Fitting a nanobody to GABA receptor-associated protein-like 1

A surface that mixes oily and charged side chains poses a chemical problem: a partner must cover the hydrocarbon without stripping water from polar groups and leaving them unpaired. The site on gamma-aminobutyric acid receptor-associated protein-like 1, from the fish group Osteoglossocephalai, was of this kind, with aliphatic and aromatic residues set among lysines and arginines.

The target sequence was: MSSQYQRSVPVEVRRAEGERVRAKHPDKIPIIVERAQRSRAPELDKKKYLVPSDLTVGQLCFLIRQRVSLRPEEALFFFVNNSLPPSSSPLSAVYEEHHEEDLFLYMTYSNESVYGA

The starting nanobody, which could not be placed on the target with confidence, was: EVQLVESGGGVVQPGGSLRLSCAASGFLFDFYNMYWYRQAAGIERELIAAITVSGRTKYVDSVKGRFTISRDNSENTMYLQMNSLRAEDTGLYYCARRRIRLDDPDNPPPPKLSWGQGTLVTVSS

Backbone model:
């Protein structure tokens, strides 16, 4: 399942952008964060973000929750390549394993724990 | 209310050691990069050590090998172990914090720091 960003931007443009961002900010990770198609969670106003490489998945989730204004009791799940990475994983490890050819890490969020919901 | 309270300063002879503490309250400490700055009389406040949310550290050359920054997230406290102190280390030491953020890769906002009141370190014979 391809991301909206990948469908709207040619791969050559995305790769050039990813290379530029990684060269300029070697301590940070460029990510694309999108809502899962069937999720009832609010949409983010932006998809493209730059985050410190030593954040954990759980810390990223917290920052996204604040941006979409979720209450603490409301669930939010993050997916990379159709699976839930552990919340304690550093994003640098997730990035090394799962970044795309354009050097972006792609993540999807949902209010449900099953990918594609 | 947000508070950063430095302590542990004092008078010490050259070659001596001090351990500074920065007790934090009123914010989610785990989500802040933390910093030690110092200010000698008549000089701009200078960054001397930094520690990220994950515990990665950086130091200016003048303190490398002598100072060790650390943090204890369970106690909401940052530390600076200062060994082999020199007269030029004399000054007012401040802790500072900066919240981690989701940045726009093309136009990141300037960093905002917030500060404690400082603790005085005097190195004299």
């Amino acid at each position: 399942m391809s991301s909206q960003y990948q469908r709207s931007v040619p791969v050559e443009v995305r790769r050039a952008e990813g290379e530029r961002v990684r060269a300029k900010h070697p301590d940070k990770i460029p990510i694309i964060v999108e809502r899962a198609q069937r999720s009832r969670a609010p949409e983010l106003d932006k998809k493209k973000y730059l985050v410190p490489s030593d954040l954990t998945v759980g810390q990223l989730c917290f920052l996204i929750r604040q941006r979409v204004s979720l209450r603490p009791e409301e669930a939010l799940f993050f997916f990379v390549n159709n699976s839930l990475p552990p919340s304690s994983s550093p994003l640098s490890a997730v990035y090394e394993e799962h970044h795309e050819e354009d050097l972006f890490l792609y993540m999807t969020y949902s209010n449900e724990s099953v990918y594609g919901a | 209310e947000v508070q950063l309270v430095e302590s542990g300063g004092g008078v010490v002879q050259p070659g001596g050691s001090l351990r500074l503490s920065c007790a934090a309250s009123g914010f989610l400490f785990d989500f802040y990069n933390m910093y030690w700055y110092r200010q000698a009389a008549g000089i701009e406040r200078e960054l001397i050590a930094a520690i990220t949310v994950s515990g990665r550290t950086k130091y200016v050359d003048s303190v490398k090998g002598r100072f060790t920054i650390s943090r204890d997230n369970s106690e909401n406290t940052m530390y600076l172990q200062m060994n082999s102190l020199r007269a030029e280390d004399t000054g007012l030491y401040y802790c500072a914090r900066r919240r981690i953020r989701l940045d726009d890769p093309d136009n990141p906002p300037p960093p905002k720091l917030s500060w404690g009141q400082g603790t005085l370190v005097t190195v004299s014979s």

Every structure was predicted, and every effect came from comparing modelled interfaces rather than from measurement. Residues were numbered sequentially along each chain, not by an antibody scheme. Each mutant was made from and compared with the working design, the best one up to that point.

The first mutant, p.Asp103Tyr in the binder's CDR3 loop, ranked higher and became the working design. A defined pose emerged, in which Tyr103 lay against target Lys28 and Leu50 and formed a backbone-to-backbone hydrogen bond with Leu50. An aromatic ring can cover a leucine and the hydrocarbon stem of a lysine, which a short, charged aspartate probably could not.

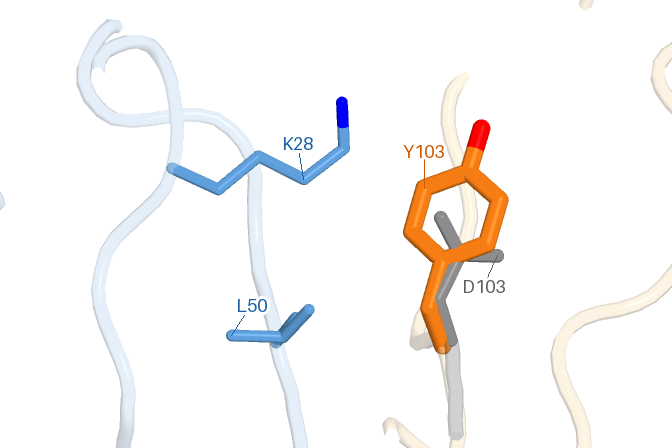
The p.Asp103Tyr substitution beside target Lys28 and Leu50, with the old side chain gray, the new one orange and target residues blue. Here and below, any dashes link polar atoms that lie close in one sampled model; some don't hold up in repeat predictions, and the text doesn't count them.

In CDR2, p.Val53Thr left the ranking about the same and was not kept. Valine had only grazed target Asp54, Leu55 and Gln59, and the similarly sized threonine grazed just Gln59, so little contact was at stake.

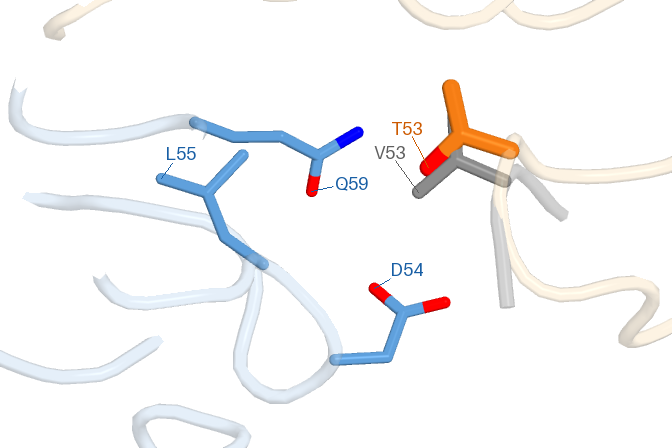
The p.Val53Thr substitution near target Asp54, Leu55 and Gln59.

The CDR1 substitution p.Phe31Ile was a predicted loss. Phe31 had rested on target Gln59 and Phe62, whereas isoleucine reached only Phe62. Binder Ile100 gained contact with target Leu63, but this apparently did not make up for the missing ring.

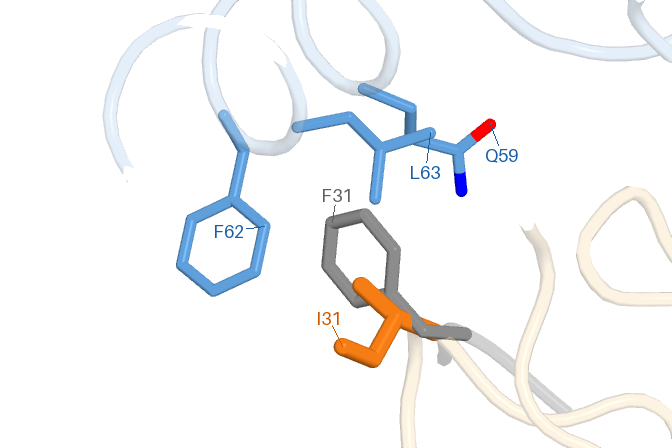
The p.Phe31Ile substitution with target Gln59, Phe62 and Leu63.

At the same position, p.Phe31Lys was predicted to destabilize the complex severely, and no reliable pose remained. A flexible, charged chain was presumably a poor replacement for a flat ring against target Gln59 and Phe62.

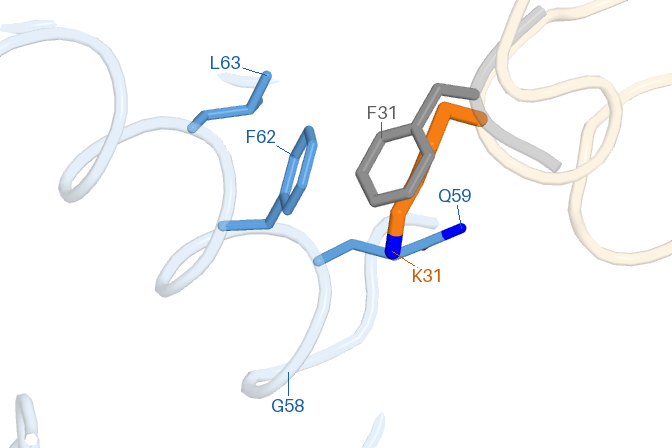
The p.Phe31Lys mutant laid onto the earlier pose, near target Gln59, Phe62 and Leu63.

The mutant p.Ser54Glu ranked far lower. Binder Ser54 had touched and hydrogen-bonded to target Asp54, but with glutamate the nanobody's placement became uncertain. The likely cause was a longer, negatively charged side chain facing another carboxylate.

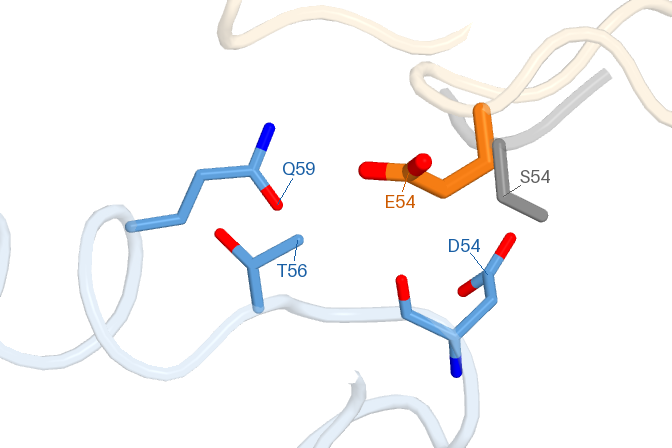
The p.Ser54Glu substitution with target Asp54, Thr56 and Gln59.

Together, p.Tyr103Phe and p.Pro105Leu gave a large predicted loss, with no dependable pose. The former removed the hydroxyl from the ring beside target Lys28 and Leu50. The latter replaced a rigid proline that had sat against target Lys48, Tyr49 and Leu50 and may have shaped the loop. Either or both could have been responsible.

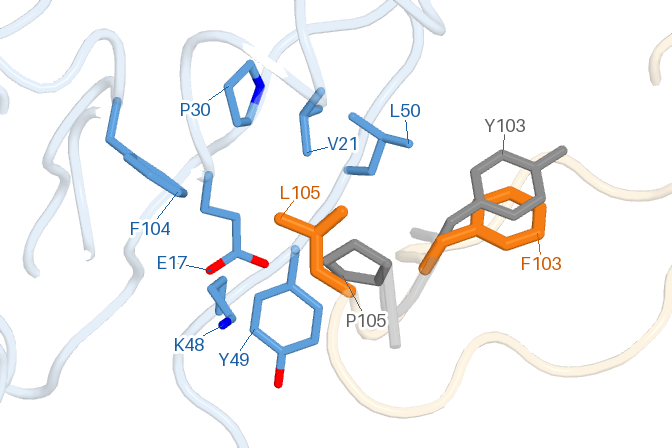
The p.Pro105Leu and p.Tyr103Phe substitutions amid target residues including Val21, Lys48, Tyr49 and Leu50.

The substitution p.Leu102Ser was expected to reduce affinity sharply. Leucine had nestled among target Tyr49, Leu63 and Ile64, while the serine mutant could not be confidently positioned. A small polar group would probably have left this hydrophobic patch uncovered.

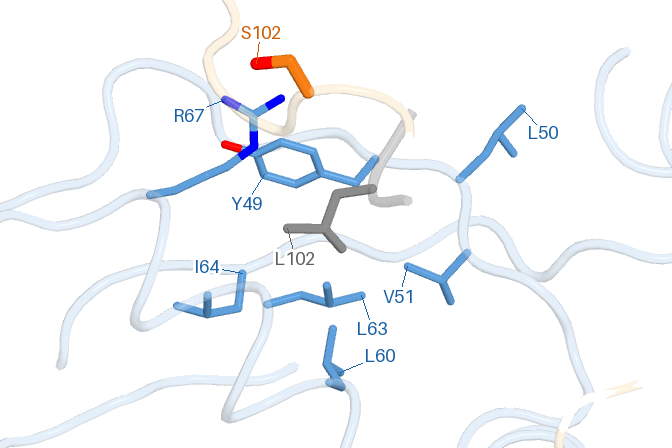
The p.Leu102Ser mutant laid onto the earlier pose, with target residues including Tyr49, Leu63 and Ile64.

With p.Arg99Leu, the design ranked lower and lost its defined pose. Arg99 had hydrogen-bonded to target Gln66, and the inability of a leucine side chain to do so may explain the decline.

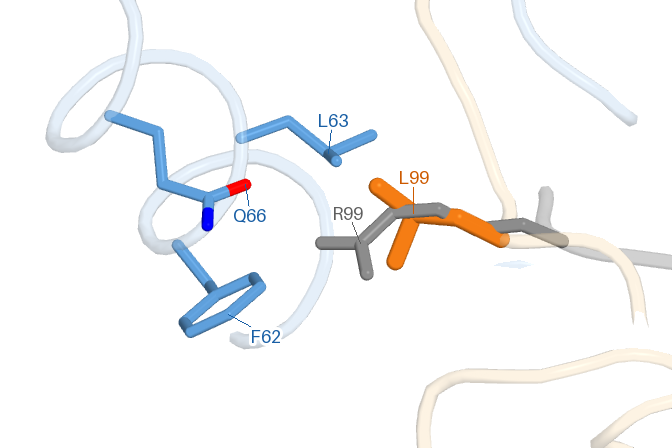
The p.Arg99Leu substitution near target Phe62, Leu63 and Gln66.

Back in CDR1, p.Phe31Asn was predicted to destabilize the complex. The packing against target Gln59 and Phe62 gave way to an uncertain pose. Branched, charged and small polar replacements had now all fallen short of phenylalanine, which suggested a preference for an aromatic ring.

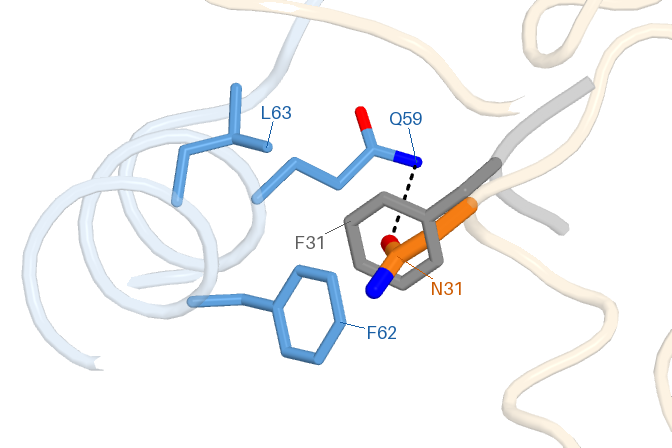
The p.Phe31Asn substitution with target Gln59, Phe62 and Leu63.

The mutant p.Tyr103Asn ranked far lower and had no trustworthy pose. Asparagine could in principle have kept the backbone hydrogen bond to target Leu50, so the result pointed to the tyrosine side chain and its cover of target Lys28 and Leu50. The starting aspartate, also small and polar, fitted this reading.

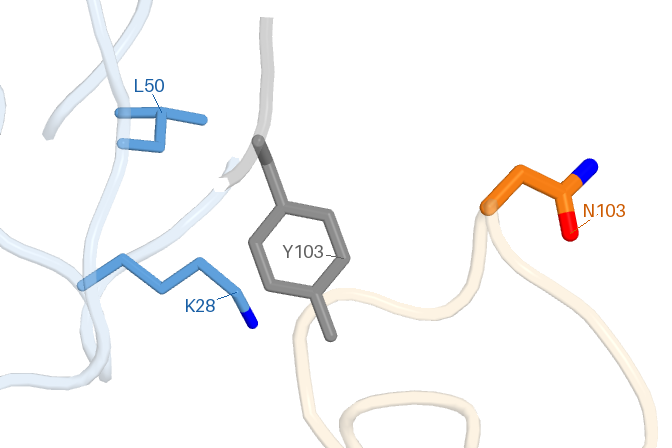
The p.Tyr103Asn mutant laid onto the earlier pose, beside target Lys28 and Leu50.

Combining p.Ile100Phe with p.Tyr103Trp was expected to reduce affinity greatly. Ile100 had leaned on target Leu55, and Tyr103 on target Lys28 and Leu50, but the mutant settled into no clear arrangement. The larger rings may have crowded the interface, although neither was tested alone.

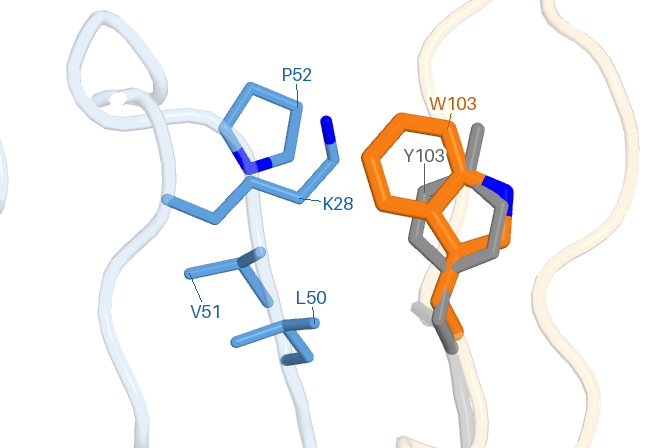
The p.Tyr103Trp substitution with target Lys28, Leu50, Val51 and Pro52.

The pair p.Phe31Tyr and p.Leu102Ile was predicted to stabilize the complex, and both joined Tyr103 in the working design. Tyr31 preserved the ring's contacts with target Gln59 and Phe62. Ile102 retained target Tyr49, Leu63 and Ile64, added Val51, Leu60 and Arg67, and hydrogen-bonded through its backbone to Arg67. Binder Ile100 also reached target Leu63. Isoleucine's different branching may have suited the hydrophobic patch, but the gain could not be assigned to either substitution.

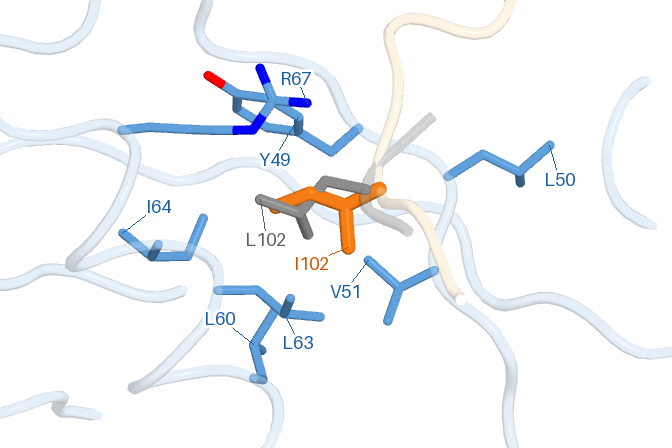
The p.Leu102Ile substitution among target residues including Tyr49, Val51, Leu60, Leu63, Ile64 and Arg67.

A mutant carrying p.Asn33Tyr and p.Pro108Val gave a predicted gain and became the working design. Neither original residue had touched the target consistently, whereas Tyr33 now met target Asp54 and Val108 met target His25. In exchange, binder Ser54 lost its packing and hydrogen bond with target Asp54, and binder Asp106 lost its salt bridge to target Lys48. The new contacts seemed to outweigh these losses, though their separate shares were unknown.

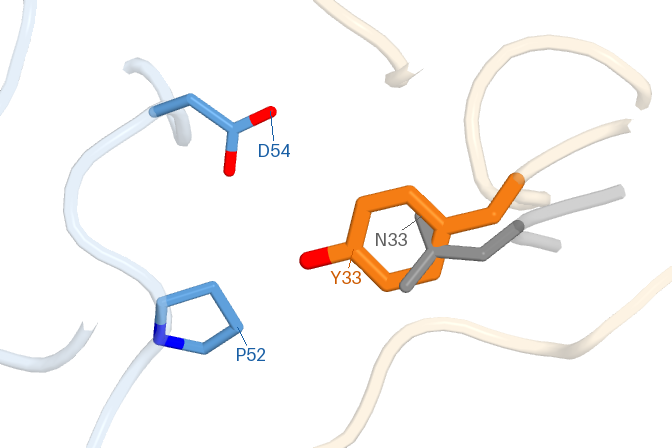
The p.Asn33Tyr substitution beside target Pro52 and Asp54.

The substitution p.Arg101Gln was essentially neutral in the ranking and was set aside. Arginine had only brushed target Leu50, Pro52 and Leu63, and glutamine brushed the last two, consistent with a minor role for this side chain.

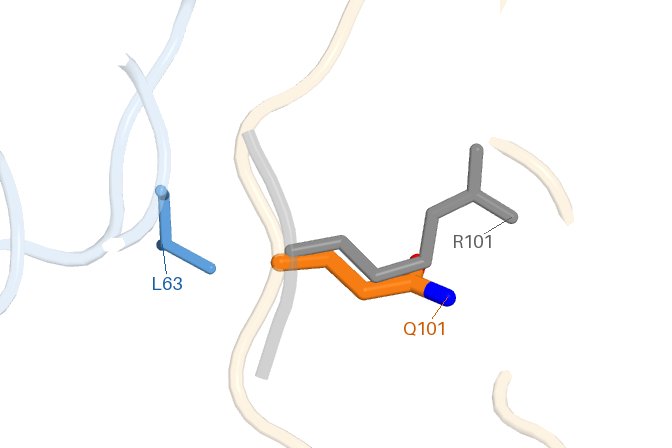
The p.Arg101Gln substitution near target Leu63.

Made in the updated working design, p.Val53Thr ranked higher and was kept. Where valine had skimmed target Asp54, Leu55 and Gln59, threonine formed a hydrogen bond to Gln59. Earlier, the same substitution had made no such bond and no clear difference. The intervening substitutions may have shifted CDR2 enough to bring the hydroxyl into reach, so a neutral result can be worth revisiting once its surroundings change.

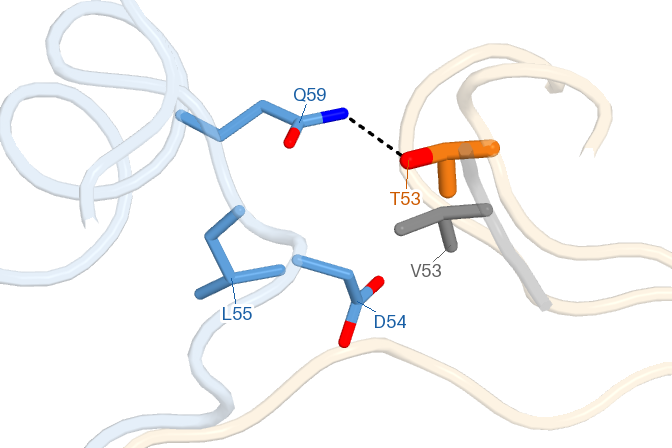
The p.Val53Thr substitution with target Asp54, Leu55 and Gln59.

This mutant was the best design overall, ranking far above the start with a confidently predicted interface. It carried p.Phe31Tyr, p.Asn33Tyr, p.Val53Thr, p.Leu102Ile, p.Asp103Tyr and p.Pro108Val.

Its sequence was: EVQLVESGGGVVQPGGSLRLSCAASGFLFDYYYMYWYRQAAGIERELIAAITTSGRTKYVDSVKGRFTISRDNSENTMYLQMNSLRAEDTGLYYCARRRIRIYDPDNVPPPKLSWGQGTLVTVSS

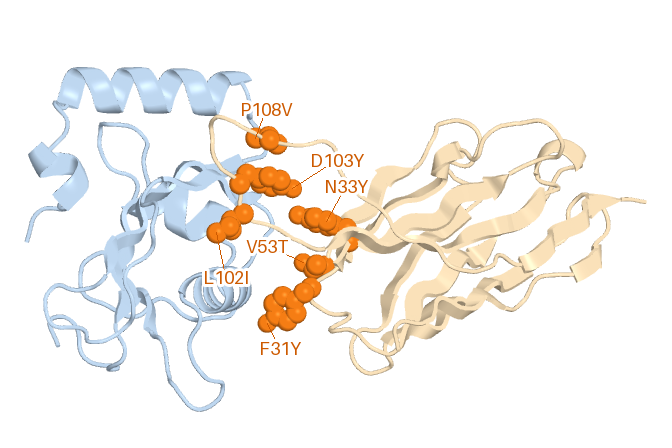
The whole final complex, with the target pale blue, the binder pale orange and side chains that differ from the start as orange spheres.

The predictions favored an interface built around hydrophobic CDR3 side chains. Binder position 102 called for a branched aliphatic residue against target Tyr49, Val51 and Leu63, and position 103 for a tyrosine over target Lys28, Leu50 and Pro52, with its backbone paired to Leu50. Binder Ile100, Pro105 and Val108 extended this surface. In CDR1, an aromatic ring at position 31 was preferred against target Gln59 and Phe62.

Around this core, the favored design matched polar groups to partners: binder Tyr33 and Thr53 hydrogen-bonded to target Asp54 and Gln59, and binder Asp104 and Asp106, which were never varied, formed salt bridges with target Lys46 and Arg20. The predictions disfavored small polar residues at binder positions 102 and 103, nonaromatic residues at 31, glutamate facing target Asp54, and leucine in place of binder Arg99. On the less specific evidence of paired substitutions, they also disfavored enlarging binder positions 100 and 103 together, or removing both the Tyr103 hydroxyl and the Pro105 ring.